The target is a DUF6673 family protein from Paraclostridium bifermentans.

Target sequence: MIKINGVELEFDAYDADQIEKIEKVSKKIDEIDIPEGSSWSQIIRLRCEGIFNFFDTVFGEGTAYKVFEGKANLTKCNLILADFLDQAGEEIKKTNEEMDKRFNKFSPNRAQRRAKK

Starting nanobody, numbered sequentially: QVQLQESGGGLVQPGGSLRLSCAASGFISVARAMGWFRQAPGKEREFVAASSWTGGNTNYADSVKGRFTISTDNAKNTVYLQMNSLNSGDTAVYYCAAFSALRQYLGFNEESDYWGQGTQVTVSS

The predicted pose of the binder on its target:
């Protein structure tokens, strides 16, 4: 569970479908089409809507409204998304460390894994 | 589109230090992490270091832990790699990359959305 702006979100570091969604939607945030000639307020809204779509896609329709209450403040939206990604990364690190402890003698060599890729 | 430009490479003696910089042109969102890969002659490209957008989460290859430090300046869309205690095994072309934020925690592959052109680091006695 990750808590963001008072909202609890289910995150599972080993849920392949959830991780795949997060990675795909994260790339789409950079790819938001900003029409030439857009005003600053239009740019802010488009960028925030990309962040809203991230949460709705990953956690389900209506999630972004719970987190952001429809407020298109780009600084706050960016900080909240960054906070989620940092917490998710920490959960992945903790889960990997616990698995290494439990299966230490059966763990593949990390250098060999990186070299094989 | 986004382009990454590395700088700071060069020739250095064993035990010496270098600081690499990578500046991004264009928009990079908070959903990205930035990092460094390297490729020595005749070898496959390997991961070196990565940092989250906030700088709060970093990862390093085992071979560089304790010697290299990654840092970010998000206001400038720039990532730095401080390389200390260099040895001949660090000789390589170093590439800057930007990729989805969670890749740095999930086990790296060389697939990245944006790559720089590379900067040569040579450690020679």
């Amino acid at each position: 569970m990750i808590k963001i702006n008072g909202v609890e979100l289910e995150f599972d570091a080993y849920d392949a479908d959830q991780i795949e969604k997060i990675e795909k939607v994260s790339k789409k945030i950079d790819e938001i089409d900003i029409p030439e000639g857009s005003s600053w307020s239009q740019i802010i809204r488009l960028r925030c809507e990309g962040i809203f779509n991230f949460f709705d896609t990953v956690f389900g329709e209506g999630t972004a409204y719970k987190v952001f209450e429809g407020k298109a403040n780009l600084t706050k939206c960016n900080l909240i998304l960054a906070d989620f990604l940092d917490q998710a990364g920490e959960e992945i690190k903790k889960t990997n460390e616990e698995m290494d402890k439990r299966f230490n003698k059966f763990s593949p060599n990390r250098a060999q894994r990186r070299a094989k890729k | 589109q986004v382009q990454l430009q590395e700088s700071g490479g060069g020739l250095v003696q064993p035990g010496g230090s270098l600081r690499l910089s990578c500046a991004a042109s264009g928009f990079i969102s908070v959903a990205r992490a930035m990092g460094w890969f390297r490729q020595a002659p005749g070898k496959e490209r390997e991961f070196v270091a990565a940092s989250s957008w906030t700088g709060g989460n970093t990862n390093y290859a085992d071979s560089v832990k304790g010697r290299f430090t990654i840092s970010t300046d998000n206001a400038k869309n720039t990532v730095y790699l401080q390389m200390n205690s260099l040895n001949s095994g660090d000789t390589a072309v170093y590439y800057c990359a930007a990729f989805s934020a969670l890749r740095q925690y999930l086990g790296f592959n060389e697939e990245s959305d944006y790559w720089g052109q590379g900067t040569q680091v040579t450690v020679s006695s």

All structures and binding outcomes here come from computed models of the complex, not from measurements.

S100K is predicted to bind worse than the starting design. S100 in CDR3 only grazes target E23, and with lysine there the complex cannot be modelled reliably. A long, charged side chain may not fit. The starting design stays.

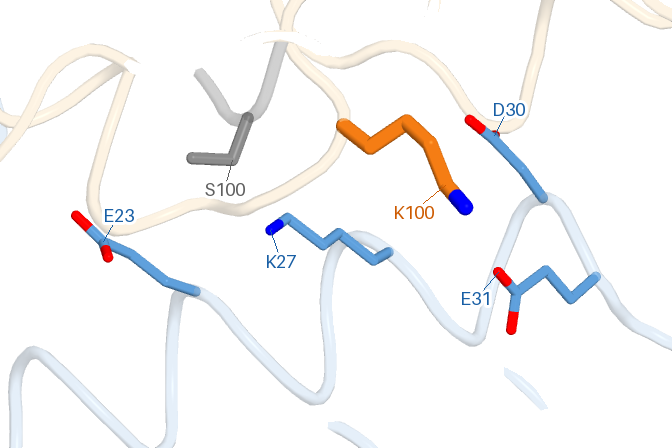
S100K laid onto the earlier pose near target E23, K27 and D30, with the old side chain gray, the new one orange and target residues blue. Here and below, any dashes link polar atoms that lie close in one sampled model; a bond that most other predictions lack is treated as absent in the text.

S112D+D113S is predicted to strengthen binding. The pair moves an acid one step along CDR3: D113 gives up its salt bridge to target K27, and D112 both pairs with that lysine and rests against it. The new position probably presents the charge better. Both mutations carry forward.

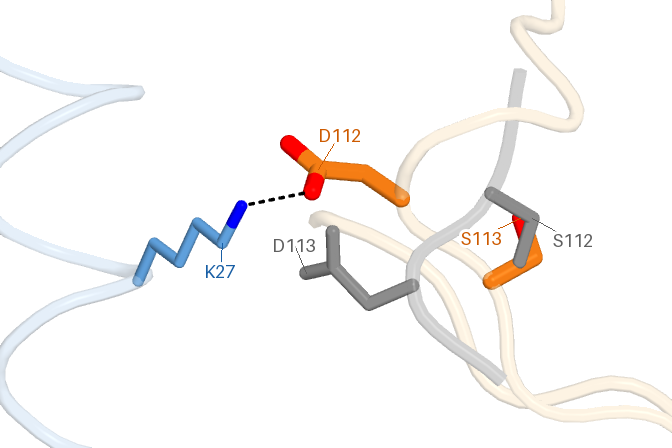
S112D+D113S beside target K27.

R103E is predicted to be tolerated, with no real gain. This CDR3 arginine forms a salt bridge with target E23, whereas glutamate finds no lasting partner. Binder L106 picks up target I19, which may compensate. The best design so far keeps R103.

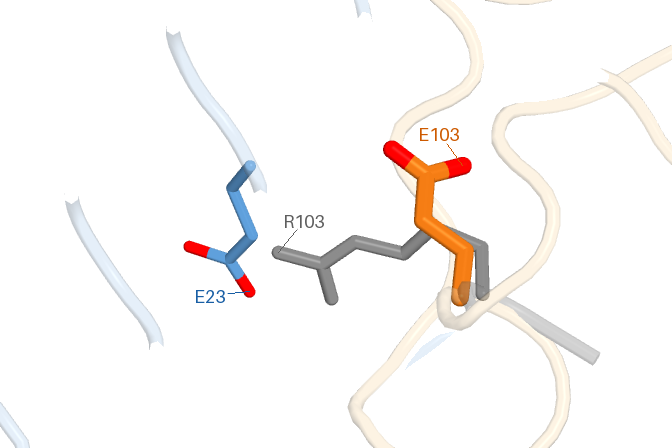
R103E beside target E23.

A101L+L106I, both in CDR3, is predicted to weaken binding. L101 meets target L85 more fully than alanine does, and I106 retains target I92, but binder N57 loses its hydrogen bond to the backbone of target D86. The added bulk may disturb the fit, and the pair is dropped.

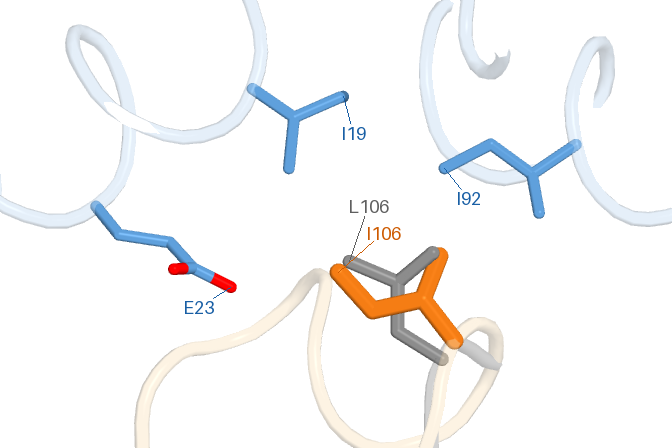
L106I near target I19, E23 and I92.

S29D+N57S is predicted to be very damaging. S29 in CDR1 hydrogen-bonds to target D30 through both backbone and side chain, while N57 in CDR2 bonds to the backbone of target D86. Neither replacement keeps those bonds, and the binder shifts. Placing an acid beside D30 probably adds repulsion.

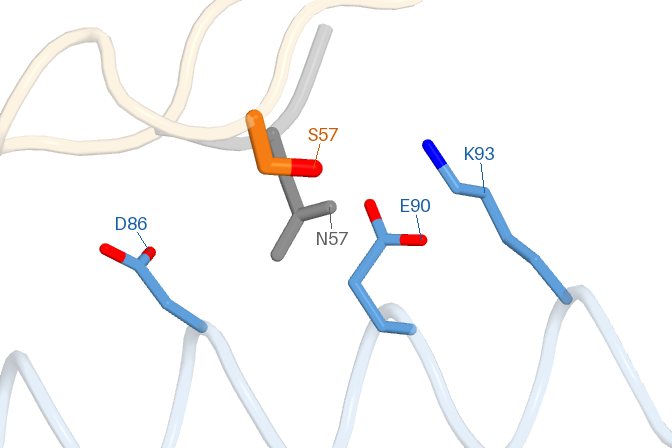
N57S near target D86, E90 and K93.

With S29G+G107S, predicted binding is about unchanged, and neither mutation is kept. Glycine loses the bonds to target D30, and position 107 in CDR3 has no lasting contact either way. The binder repositions, with its L102 trading target I92 for L85. The S29 bonds therefore seem dispensable, at least in this combination.

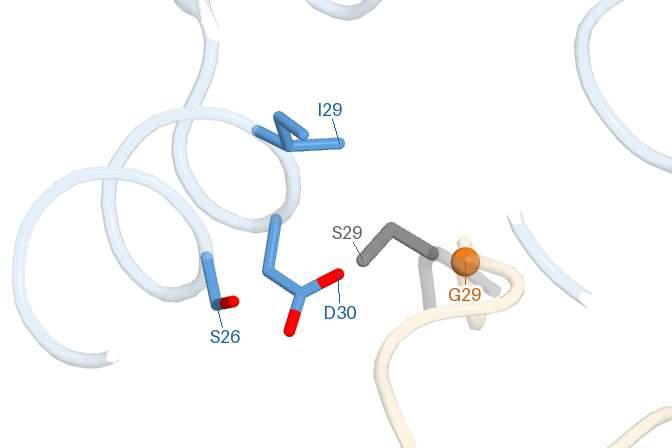
S29G near target S26, I29 and D30.

L102N+G107D is predicted to bind far worse than the best design so far. L102 in CDR3 lies against target A88 and I92, while G107 has no regular partner. The variant yields no trustworthy pose. A polar amide on that hydrophobic patch is a plausible cause, though the new acid may contribute.

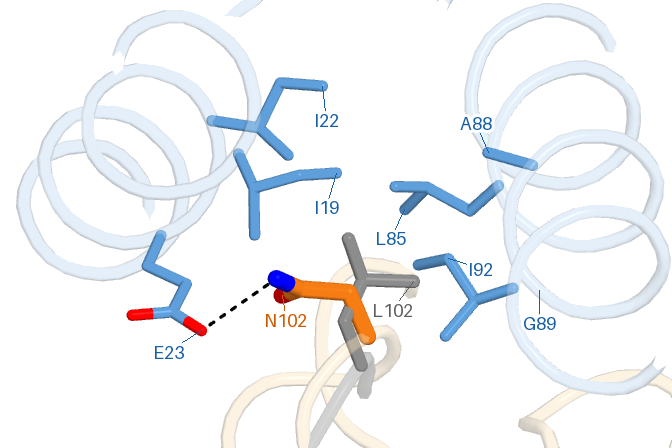
L102N among target I22, L85, A88 and I92.

A31S+R103L is predicted to be tolerated but no better, so it is left behind. In CDR1, position 31 exchanges contact with target S26 for a hydrogen bond to D30. L103 replaces the salt bridge to target E23 with packing against I22 and E23. The binder shifts and adds contacts elsewhere, but its D112 loses the salt bridge to target K27, so gains and losses may cancel.

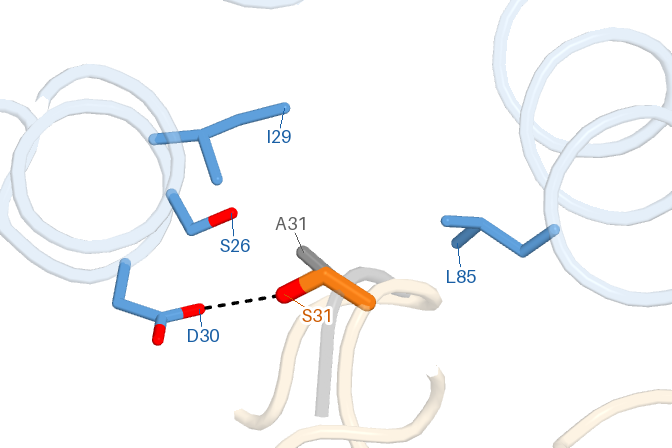
A31S near target S26, I29 and D30.

Q104M makes little predicted difference and is not retained. Neither side chain at this CDR3 position engages the target consistently, which fits the result even though the pose moves.

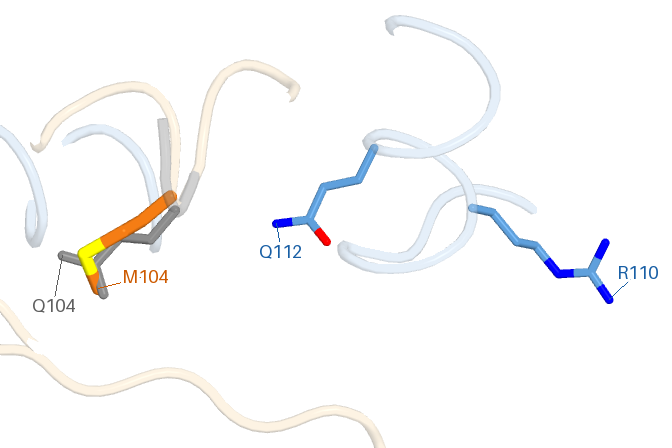
Q104M with target R110 and Q112.

For S29H+N57K, the prediction is much weaker binding. The mutations replace the residues that hydrogen-bond to target D30 and D86, and no dependable pose emerges. Both new side chains are larger and may crowd these sites, but their effects cannot be separated.

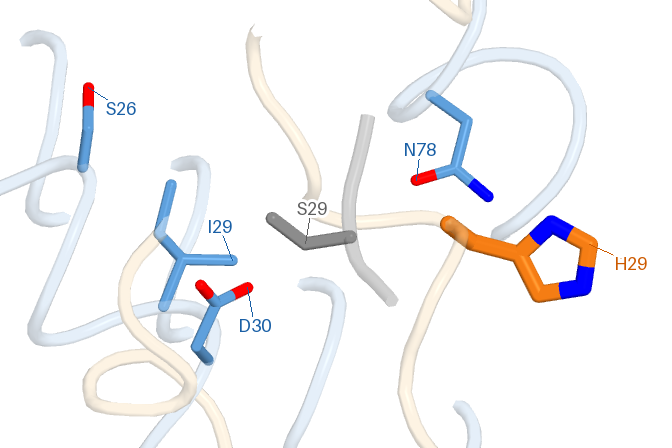
S29H laid onto the earlier pose near target S26, I29 and D30.

S100G+R103E is predicted to be advantageous. Both CDR3 positions let go of target E23, yet the binder settles with its L102 against target L85 and its L106 against I19. Since R103E alone is neutral, the gain appears to need the glycine, perhaps to let the loop sit closer to the hydrophobic surface. Both mutations join the best design so far.

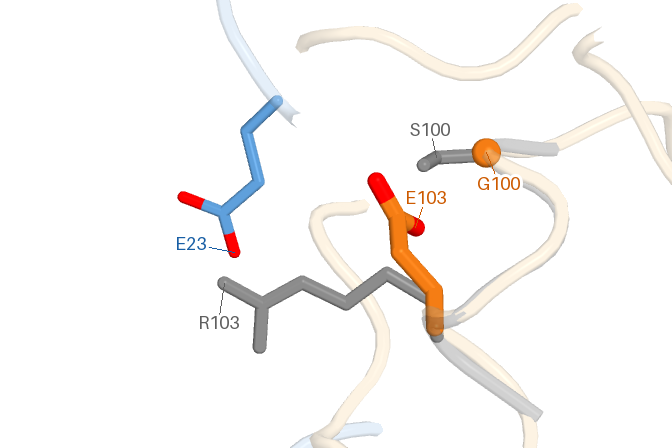
S100G+R103E beside target E23.

S29R+D112R is predicted to weaken binding sharply. R29 loses the hydrogen bonds to target D30, and R112 abandons target K27 and only brushes E23. The binder shifts, and its F27 leaves target R47. Reversing the charge next to a lysine probably hurts, as may the bulk at 29.

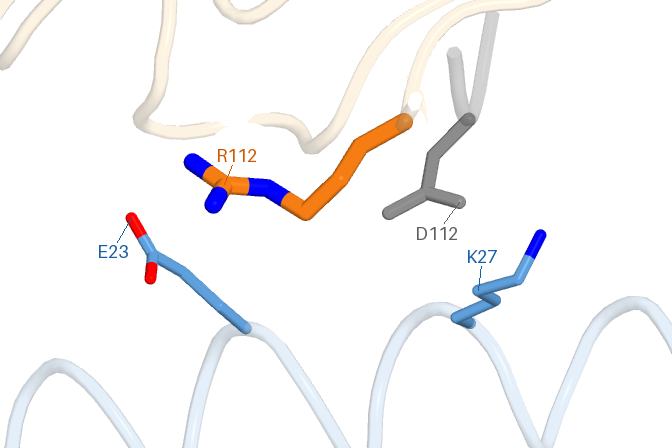
D112R near target E23 and K27.

R32Y+L106M is predicted to bind worse. Y32 in CDR1 still touches target D30 but cannot form arginine's salt bridge. M106 keeps target I19 and I92 and adds E23, while binder E103 pairs with target K27. The lost charge pair at D30 may outweigh these additions, and the mutations are discarded.

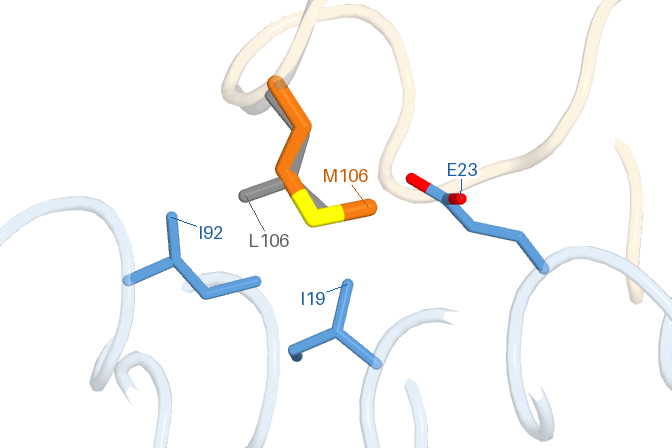
L106M near target I19, E23 and I92.

S29N is predicted to be damaging. Asparagine still hydrogen-bonds to target D30, adds a bond to the backbone of target S26 and touches target I29. However, the backbone bond to D30 disappears, and binder R32 no longer lies against that residue. With glycine tolerated earlier, this suggests that small size matters more here than extra contacts, so serine stays.

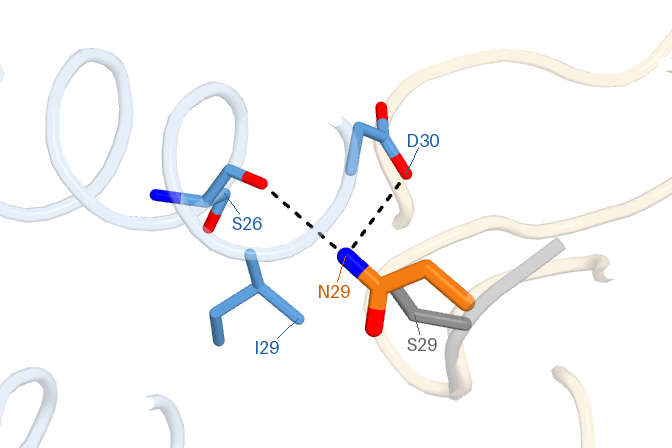
S29N near target S26, I29 and D30.

F27S+R32F, both in CDR1, lowers predicted binding. Serine loses the ring's contacts with target D30 and R47, and F32 leans on target K27 instead of pairing with D30. The binder moves, pulling its W53 off target A82. Both designs lacking R32 fare worse, though each carries a second mutation.

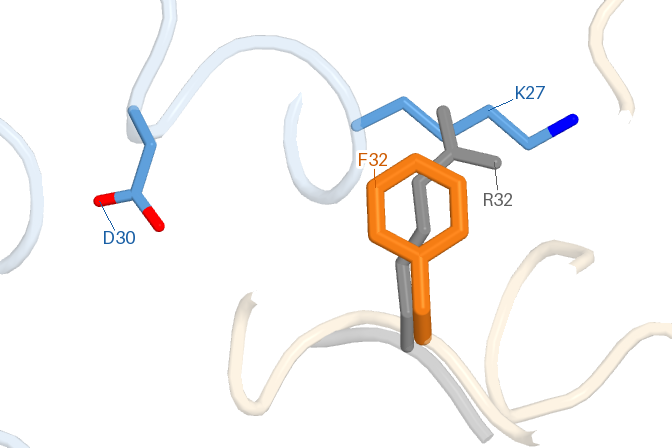
R32F near target K27 and D30.

G56R is predicted to bind better than the best design so far. Glycine in CDR2 scarcely reaches target D86, whereas arginine lies along it and forms salt bridges with target D83 and E90. These acids line one face of a helix, which suits a long, positive side chain. R56 carries forward.

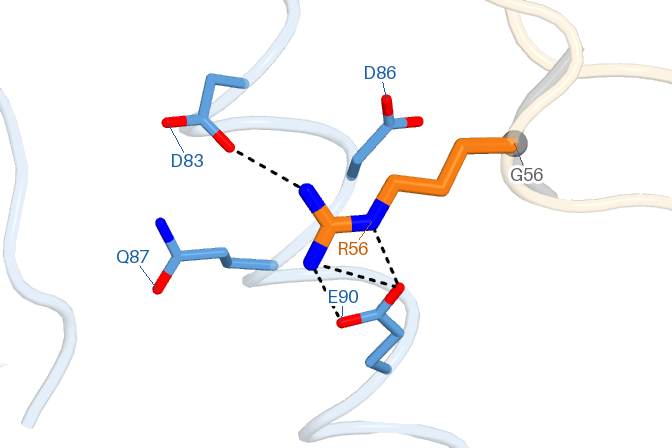
G56R near target D83, D86 and E90.

W53L+L102E is predicted to be severely damaging. In CDR2, leucine loses tryptophan's contact with target A82. E102 leaves the patch of target I22, L85, A88 and I92, instead touching E23 and hydrogen-bonding to S26. The binder shifts, and its R56 and N57 lose target E90. Burying a charge in that patch is probably too costly, although the missing ring may share the blame.

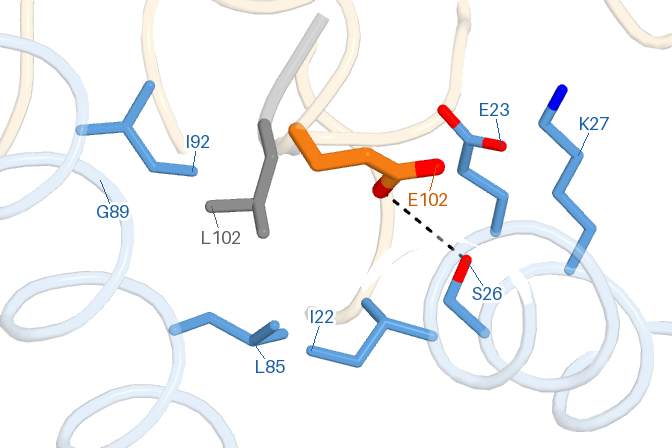
L102E among target I22, E23, S26, L85 and I92.

The best design overall carries G56R+S100G+R103E+S112D+D113S. It has a confidently modelled interface and is predicted to bind far better than the starting nanobody.

Final sequence: QVQLQESGGGLVQPGGSLRLSCAASGFISVARAMGWFRQAPGKEREFVAASSWTGRNTNYADSVKGRFTISTDNAKNTVYLQMNSLNSGDTAVYYCAAFGALEQYLGFNEEDSYWGQGTQVTVSS

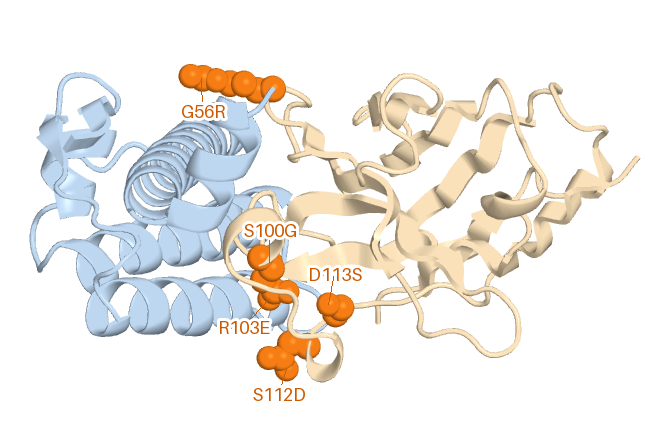
The final complex, with the target pale blue, the binder pale orange and the side chains that differ from the start as orange spheres.

Against this target, the predictions favor hydrophobic contact at the center with matched charges around it. Binder L102 covers target I22, L85, A88 and I92, supported by A101, Y105 and L106, while W53 meets target A82. Glycine at 100, together with E103, seems to help CDR3 settle there.

The target's acidic stretch of D83, D86 and E90 favors arginine at binder position 56, with S52, T54 and N57 hydrogen-bonding to D86. Target K27 favors an acid at 112. Target D30 is served by R32 and a small residue at 29, with binder F27 nearby against target R47.

The changes to avoid, several seen only in pairs, are polar or charged residues at 102, anything larger than serine at 29, lysine at 100, a positive charge at 112, and removal of R32, W53 or N57. Positions 103 and 104 are more forgiving, and added contacts alone do not reliably improve predicted binding.